Researcher: How does a small helical protein grip a surface where helices meet a strand, and where greasy leucines lie among charged side chains and backbone groups that need hydrogen-bond partners? That is the problem at this site on an RsmD-family RNA methyltransferase from Bacillota.

The target sequence is: MRIIAGEMRGRQLKAVEGTLTRPTSDKVKGAIFNVLGDKVLDARVLDLFAGTGNLAIEALSRGSREAVLVEKSLNAHKVICENLEKVGVSPKAKLLLMDAFKYINRYPAEVFDLIFLDPPYHKELVSKAILTFKEHSYLAPFGVIVAETAKDEELNGDIFPFEIRKTGEYGDTKVWYLQRMDV

The starting minibinder, 69 residues long, is: QDEDEDEEEREERIEELRERLEELLEEKDDPELAEELMEYFDLAARIFKRNDVDQLVSFLEYVMEELQQ

Here is the predicted structure of the unmutated complex.
């Protein structure tokens, strides 16, 4: 994996898994940030299932103001630490070793301009996170939720006040872009 | 201006958290786990030492939950 654009472009990121079967994240990441465009500038970012930090670090490289990365796996947490240090963005990042929903309960008053949801597939964690966000004002009025699922997953129709503004499919991955309707 | 004083306070807090981690790990008779977790704490502390302590508190809470197994 590598940073595609911004101040840190071309720098390499370590992966958590050592397998060769990982889907191409650079292609999907490129598409995501093309859709986001200028929304990354000066943004406060949440990466709620951070993995390697791939999405949050790209946002920081492209001019986001700060990012909160939440990851419950110790192995993944260590990789994120190494990536943040290697890239030089650690002053703008806050990394927490905890469960995603424990984070939301601990910090119920947070507000973010960009929220990345890339949880394990087929566990309804995207829908659960969106339902939790509607109980809190986590998404800023003009903010965007970027969610990744398997292409055969669905989001249910109970996502009000969020609406799906765009989707994209890339191999076995589907990306959903949600915004608030009630603003 | 007062950034140096704030960093000294954060480093003291980090050392307090480190000492607490050592105490928790001494209560377990598993030196390989203790060495691994102390290494991870020191890595995190080095990367985030001028940041707020929530990052290291979350690490301690993880360790406490793991040790309850």
């Amino acid at each position: 994996m590598r940073i595609i654009a911004g101040e840190m472009r071309g720098r390499q990121l370590k992966a958590v898994e050592g397998t060769l079967t990982r889907p191409t994240s650079d292609k999907v990441k490129g598409a995501i940030f093309n859709v986001l465009g200028d929304k990354v500038l000066d943004a406060r970012v949440l990466d709620l299932f951070a993995g390697t930090g791939n999405l949050a670090i790209e946002a920081l490289s492209r001019g986001s103001r700060e990012a909160v990365l939440v990851e419950k796996s110790l192995n993944a947490h260590k990789v994120i630490c190494e990536n943040l240090e290697k890239v030089g963005v650690s002053p703008k990042a806050k990394l927490l070793l905890m469960d995603a929903f424990k984070y939301i309960n601990r910090y119920p008053a947070e507000v973010f301009d960009l929220i990345f949801l890339d949880p394990p597939y087929h566990k309804e964690l995207v829908s659960k996170a969106i339902l939790t966000f509607k109980e809190h004002s986590y998404l800023a009025p003009f903010g965007v939720i970027v969610a990744e699922t398997a292409k055969d997953e669905e989001l249910n129709g109970d996502i009000f006040p969020f609406e799906i503004r765009k989707t994209g499919e890339y191999g076995d991955t589907k990306v959903w872009y949600l915004q608030r309707m009630d603003v | 201006q007062d950034e140096d004083e704030d960093e000294e306070e954060r480093e003291e807090r980090i050392e307090e958290l480190r000492e607490r981690l050592e105490e928790l790990l001494e209560e377990k008779d598993d030196p390989e786990l203790a060495e691994e977790l102390m290494e991870y704490f020191d890595l995190a502390a080095r990367i985030f030492k001028r940041n707020d302590v929530d990052q290291l508190v979350s690490f301690l809470e993880y360790v406490m939950e793991e040790l309850q197994q």

Modeller: Every structure and every verdict on binding here comes from computation, not experiment. The starting design has no reliably predicted position on the target. It is our first baseline, the best design so far, against which a variant is judged.

Researcher: What do Q55T and S58V do, in the binder's third helix?

Modeller: Together they are predicted to boost binding, and they become the baseline. The binder now has a defined pose, with Thr55 hydrogen-bonding to the backbone of target Leu95 and Val58 resting against target Leu96, Leu97 and Met98. Short side chains may let the helix approach this strand closely, though neither swap can take the credit alone.

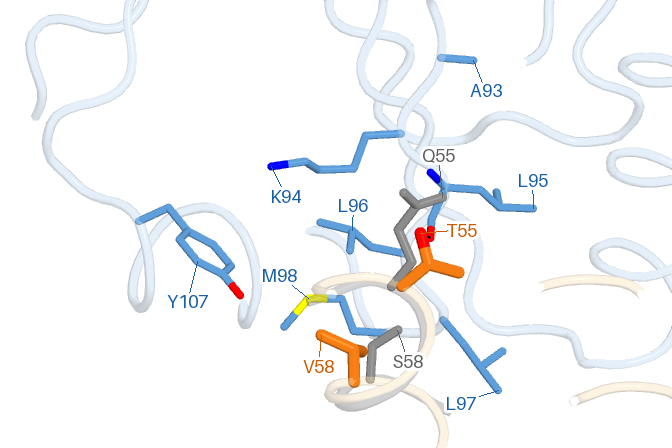
Q55T and S58V by target residues Ala93 to Met98, with old side chains in gray, new ones in orange and target residues in blue. Dashes in these pictures mark polar contacts in a single prediction; the description keeps to bonds found in a majority of the models.

Researcher: What about L43I and I47M in the second helix, with D54L in the third?

Modeller: They are predicted to diminish binding, so the baseline stays. Binder Leu43 and Ile47 both touch target Cys81, and Ile47 also meets Glu85 and makes a backbone hydrogen bond to Ser90. Binder Asp54 forms a salt bridge with target Lys94, which leucine cannot do. The variant has no dependable pose, so either the lost charge or the altered shapes could be responsible.

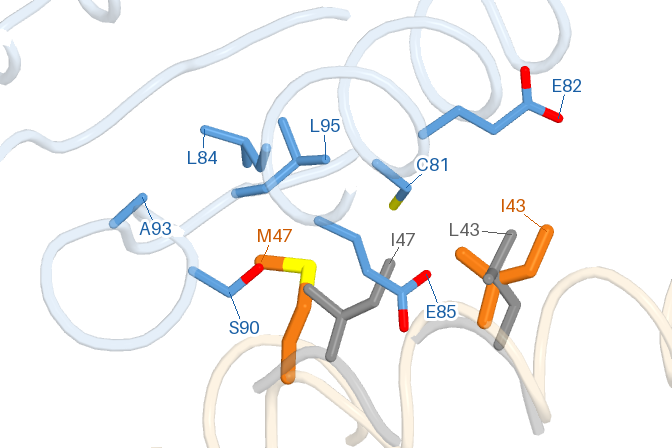
I47M and L43I near target Cys81, Leu84, Glu85 and Ser90.

Researcher: And I47L with E61Y?

Modeller: That pair is predicted to diminish binding sharply and is dropped. The pose becomes uncertain. Leucine moves the branch point of binder residue 47, which lies against target Cys81 and Glu85. In the third helix, tyrosine removes the charge that pairs binder Glu61 with target Arg106. Either could matter.

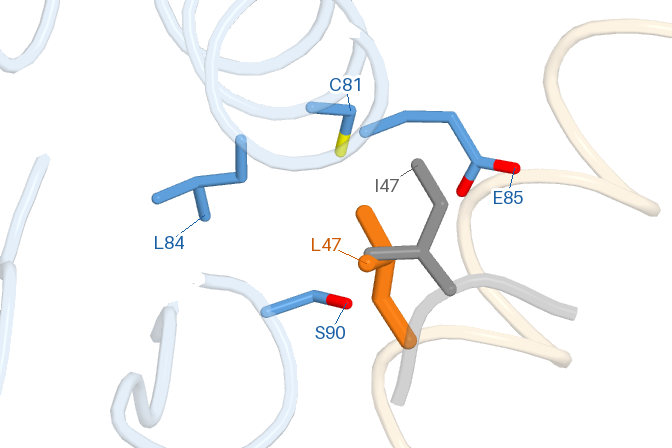
I47L beside target Cys81, Leu84, Glu85 and Ser90.

Researcher: Suppose we add aromatic rings with R46Y and N51F?

Modeller: They are predicted to diminish binding greatly, and neither is kept. In the baseline, binder Arg46 in the second helix pairs with target Glu85, while Asn51 in the following loop grazes target Pro91, Ala93 and Lys94. The variant cannot be placed reliably. Rings may be poor substitutes where charge and polar backbone are on offer.

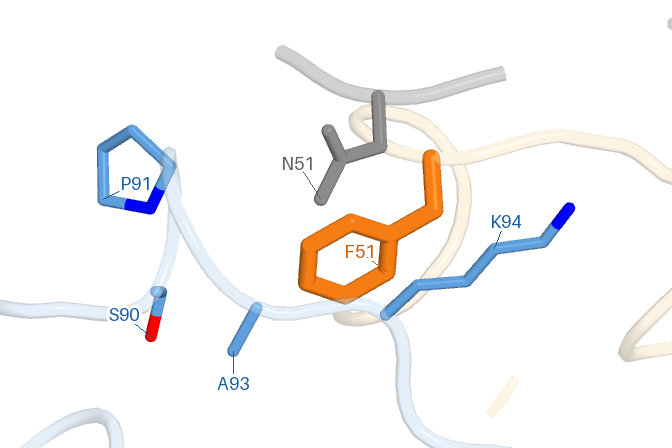
N51F near target Ser90, Pro91, Ala93 and Lys94.

Researcher: How does N51Q fare alone?

Modeller: This swap is predicted to boost binding and joins the baseline. Glutamine keeps the amide but is one carbon longer, apparently enough to turn a glancing contact into hydrogen bonds with the backbone of target Ser90 and Ala93. Elsewhere, binder Phe59 gains contact with target Leu74 and His77, while binder Tyr40 loses its hold on His77 and binder Ile47 its bond to Ser90.

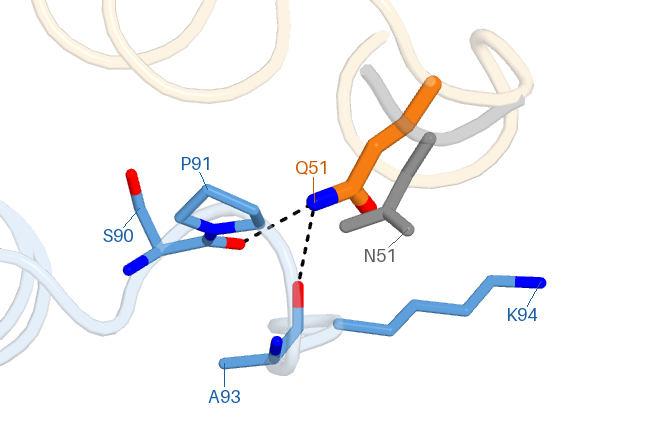
N51Q by target Ser90, Pro91, Ala93 and Lys94.

Researcher: What happens with L37F, in the second helix?

Modeller: It is predicted to boost binding, so it is carried forward. Both the old leucine and the new phenylalanine lie against target Leu74, and binder Phe59 loses its contact with target His77. The broader ring may cover Leu74 better, but the contacts alone do not explain the gain.

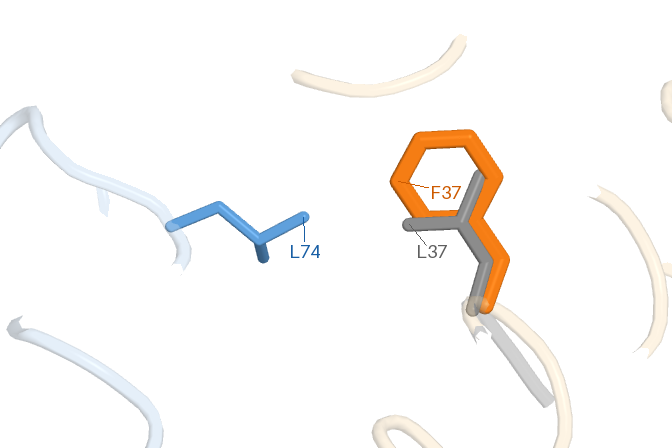
L37F next to target Leu74.

Researcher: What of E9I and R10F, in the first helix?

Modeller: The pair is predicted to diminish binding by a wide margin and is set aside. Neither position holds a lasting contact with the target, before or after, yet the interface shifts. Binder Phe48, Gln51 and Asp54 lose their links to target Leu84, Ser90 and Lys94, respectively, while new contacts appear with target Lys72, His77 and Glu82. Replacing charges with greasy groups may disturb the binder's own fold.

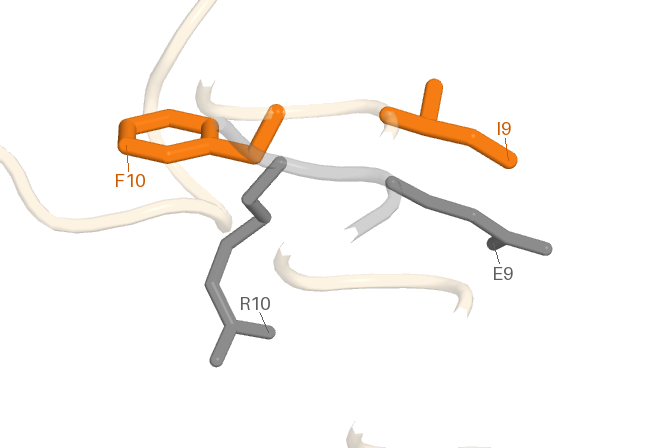
E9I and R10F, with no target residue close enough to draw.

Researcher: And T55Y with Y62I, both in the third helix?

Modeller: These are predicted to diminish binding severely, leaving the baseline unchanged. Binder Thr55 bonds to the backbone of target Leu95, and binder Tyr62 leans on target Leu97. With the swaps, no trustworthy pose remains. Tyrosine may be too bulky at 55, or isoleucine too short at 62.

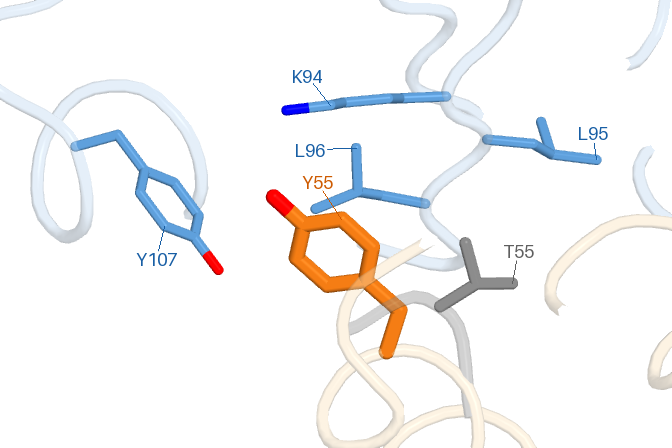
T55Y by target Lys94, Leu95, Leu96 and Tyr107.

Researcher: What if V58S restores the original serine, alongside F59V?

Modeller: The combination is predicted to boost binding and becomes the baseline. Binder Ser58 gives up valine's contact with target Met98, but still meets Leu96 and Leu97 and adds a hydrogen bond to the Leu97 backbone. Binder Val59 only brushes Leu97, where phenylalanine sat against it. Binder Thr55 now nestles against target Leu95, and binder Glu66 pairs with target Lys102. Less bulk may let the helix settle closer, though the swaps' effects cannot be separated.

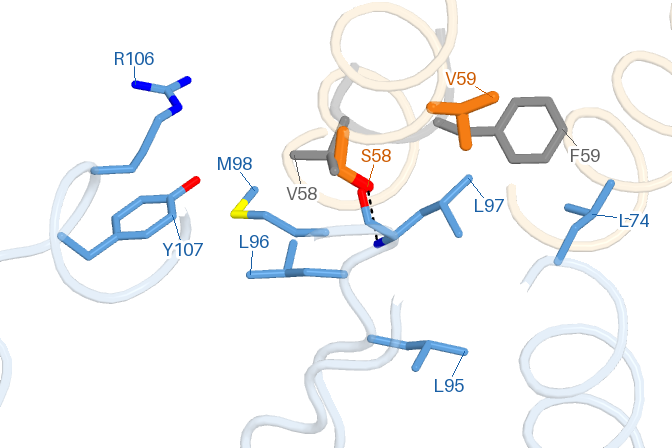
V58S and F59V near target Leu74 and the stretch from Leu95 to Met98.

Researcher: What does P31K do, early in the second helix?

Modeller: Predicted binding is essentially unchanged, and the baseline keeps its proline. Neither side chain engages the target in any sustained way, so the added charge appears to have no partner there.

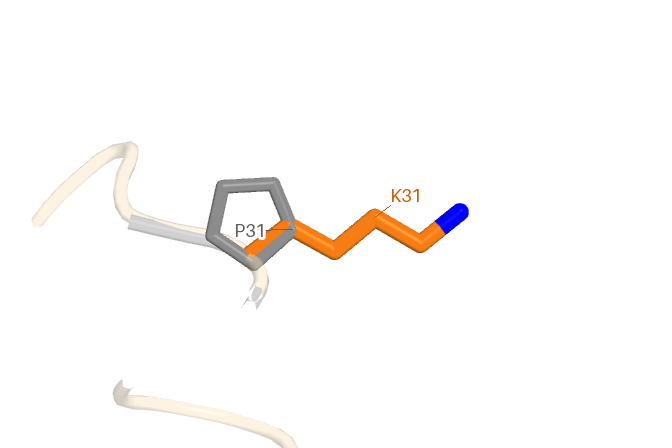
P31K, with no target residue within drawing range.

Researcher: How about E36S in the second helix, with T55I?

Modeller: This variant is predicted to diminish binding and is not kept. Binder Ser36 scarcely reaches target Leu74, which the longer glutamate rests against. Binder Ile55 still touches target Leu95 but, lacking threonine's hydroxyl, loses the bond to its backbone. Binder Glu39 gains a salt bridge with target Lys78, and binder Val59 meets Leu97 more fully, but these apparently do not compensate.

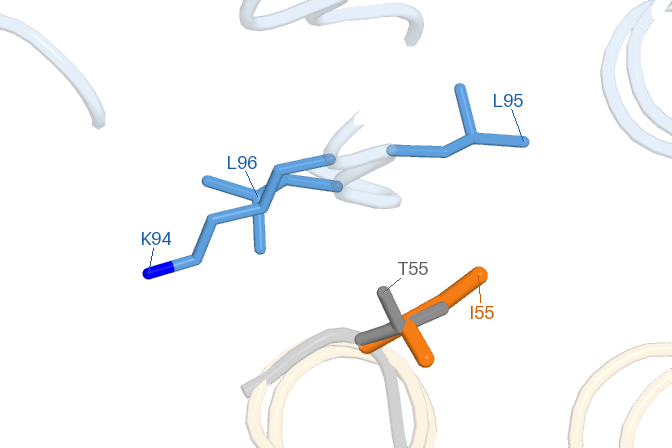
T55I beside target Lys94, Leu95 and Leu96.

Researcher: What about L43V, A44L and I47V, all in the second helix?

Modeller: The trio is predicted to boost binding and enters the baseline. Binder Leu44 reaches target His77 and Cys81, where alanine made no lasting contact. Val43 largely withdraws from Cys81, while Val47 keeps Cys81 and Glu85 and regains the backbone bond to target Ser90. Binder Tyr40 also gains hydrogen bonds to the backbone of target His77 and Lys78, and binder Phe48 meets Ser90. Redistributing the bulk probably improves the fit between helices, though no single swap is isolated.

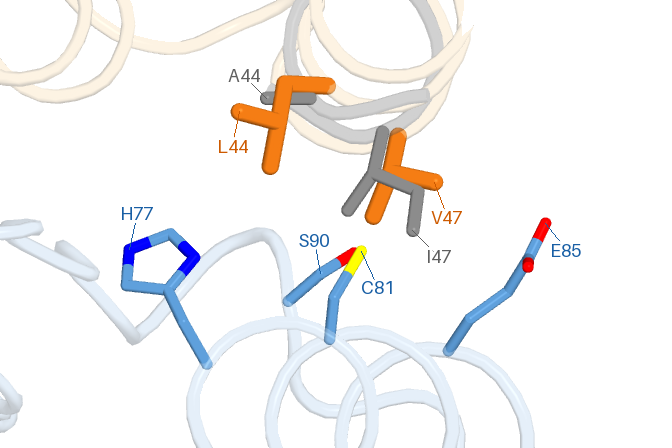
I47V and A44L by target His77, Cys81, Glu85 and Ser90.

Researcher: And E9I by itself?

Modeller: It leaves predicted binding about level and is not adopted. Binder residue 9 stays clear of the target either way. This points to R10F, or the pairing, as the earlier problem, although the baseline has changed since then.

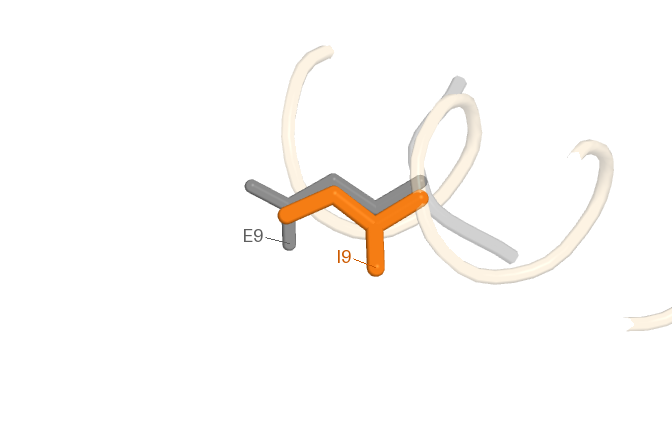
E9I, with no target residue near enough to show.

Researcher: What do D6R and L25A in the first helix do, together with E35R in the second?

Modeller: They are predicted to diminish binding heavily, so the baseline stands. None of these positions has a regular contact with the target, yet the pose becomes unreliable. The interface does not explain this. Shrinking Leu25 might weaken the binder's core, or the charge reversals might upset its helices.

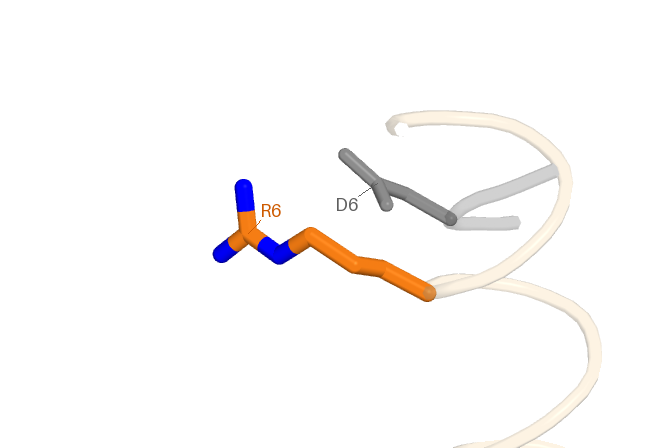
D6R laid onto the baseline's pose, with no target residue close enough to draw.

Researcher: What about Y40F, in the second helix?

Modeller: That swap alone is predicted to diminish binding drastically, and tyrosine stays. Binder Tyr40 lies against target Leu74, His77, Lys78 and Cys81, hydrogen-bonding to His77 and to the backbone of His77 and Lys78. Phenylalanine lacks only the hydroxyl, yet the variant has no convincing pose. That suggests the hydroxyl helps anchor this baseline.

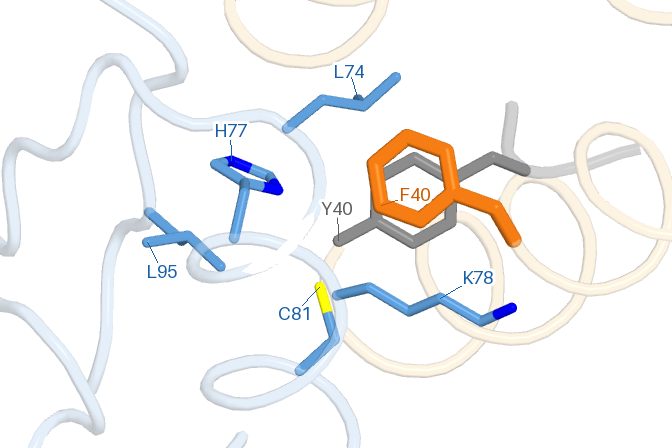
Y40F among target Leu74, His77, Lys78, Cys81 and Leu95.

Researcher: And D6R on its own?

Modeller: It makes no real difference to predicted binding, and the baseline is retained. Binder residue 6 has no persistent target contact with either charge. The earlier loss therefore seems to need L25A, E35R or some combination of the swaps.

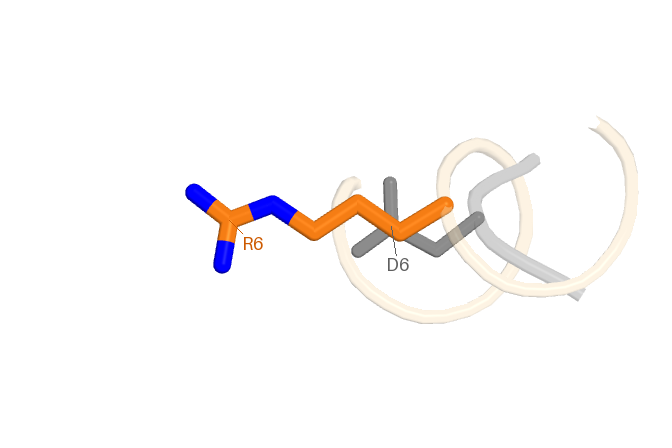
D6R, with no target residue in drawing range.

Researcher: Which design comes out best?

Modeller: The one carrying L37F, L43V, A44L, I47V, N51Q, Q55T and F59V. It is predicted to bind far better than the start, with a confidently modelled interface.

Its sequence is: QDEDEDEEEREERIEELRERLEELLEEKDDPELAEEFMEYFDVLARVFKRQDVDTLVSVLEYVMEELQQ

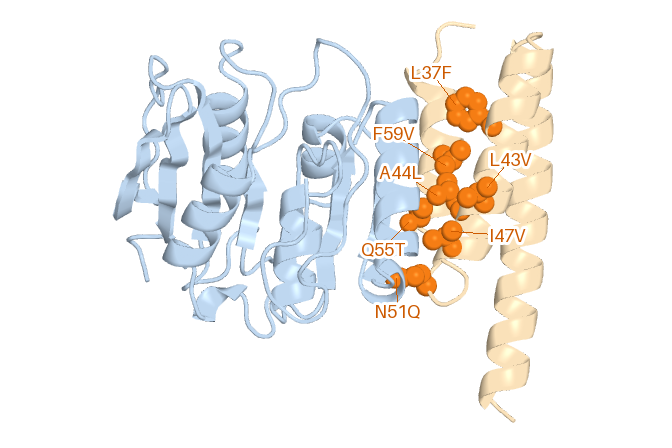
The whole final complex, with the target in pale blue, the binder in pale orange and side chains that differ from the start as orange spheres.

Researcher: So what does this target want from a binder?

Modeller: The predictions favor a snug nonpolar fit secured by hydrogen bonds to the target's backbone. On the binder's second helix, that means Phe37 against target Leu74, and Tyr40, hydroxyl included, at His77 and Lys78. Aliphatic Leu44 and Val47 cover target Cys81, and Phe48 meets Leu84 and Leu95. In the binder's loop, Gln51 supplies an amide long enough to reach the target backbone at Ser90, Pro91 and Ala93. On the third helix, the small hydroxyl side chains Thr55 and Ser58 bond to the target's strand, while Tyr62 covers Leu97.

Complementary charges surround these contacts. Binder Glu36 pairs with target Lys78, Arg46 with Glu85, Asp52 and Asp54 with Lys94, Glu61 with Arg106, and Glu65 with Lys102.

The clearest thing to avoid is removing the Tyr40 hydroxyl. With less certainty, since those swaps come in groups, the predictions also disfavor rings at binder positions 51 and 55, losing the Thr55 hydroxyl, trading paired charges for uncharged bulk, and assuming that positions away from the interface are free to change.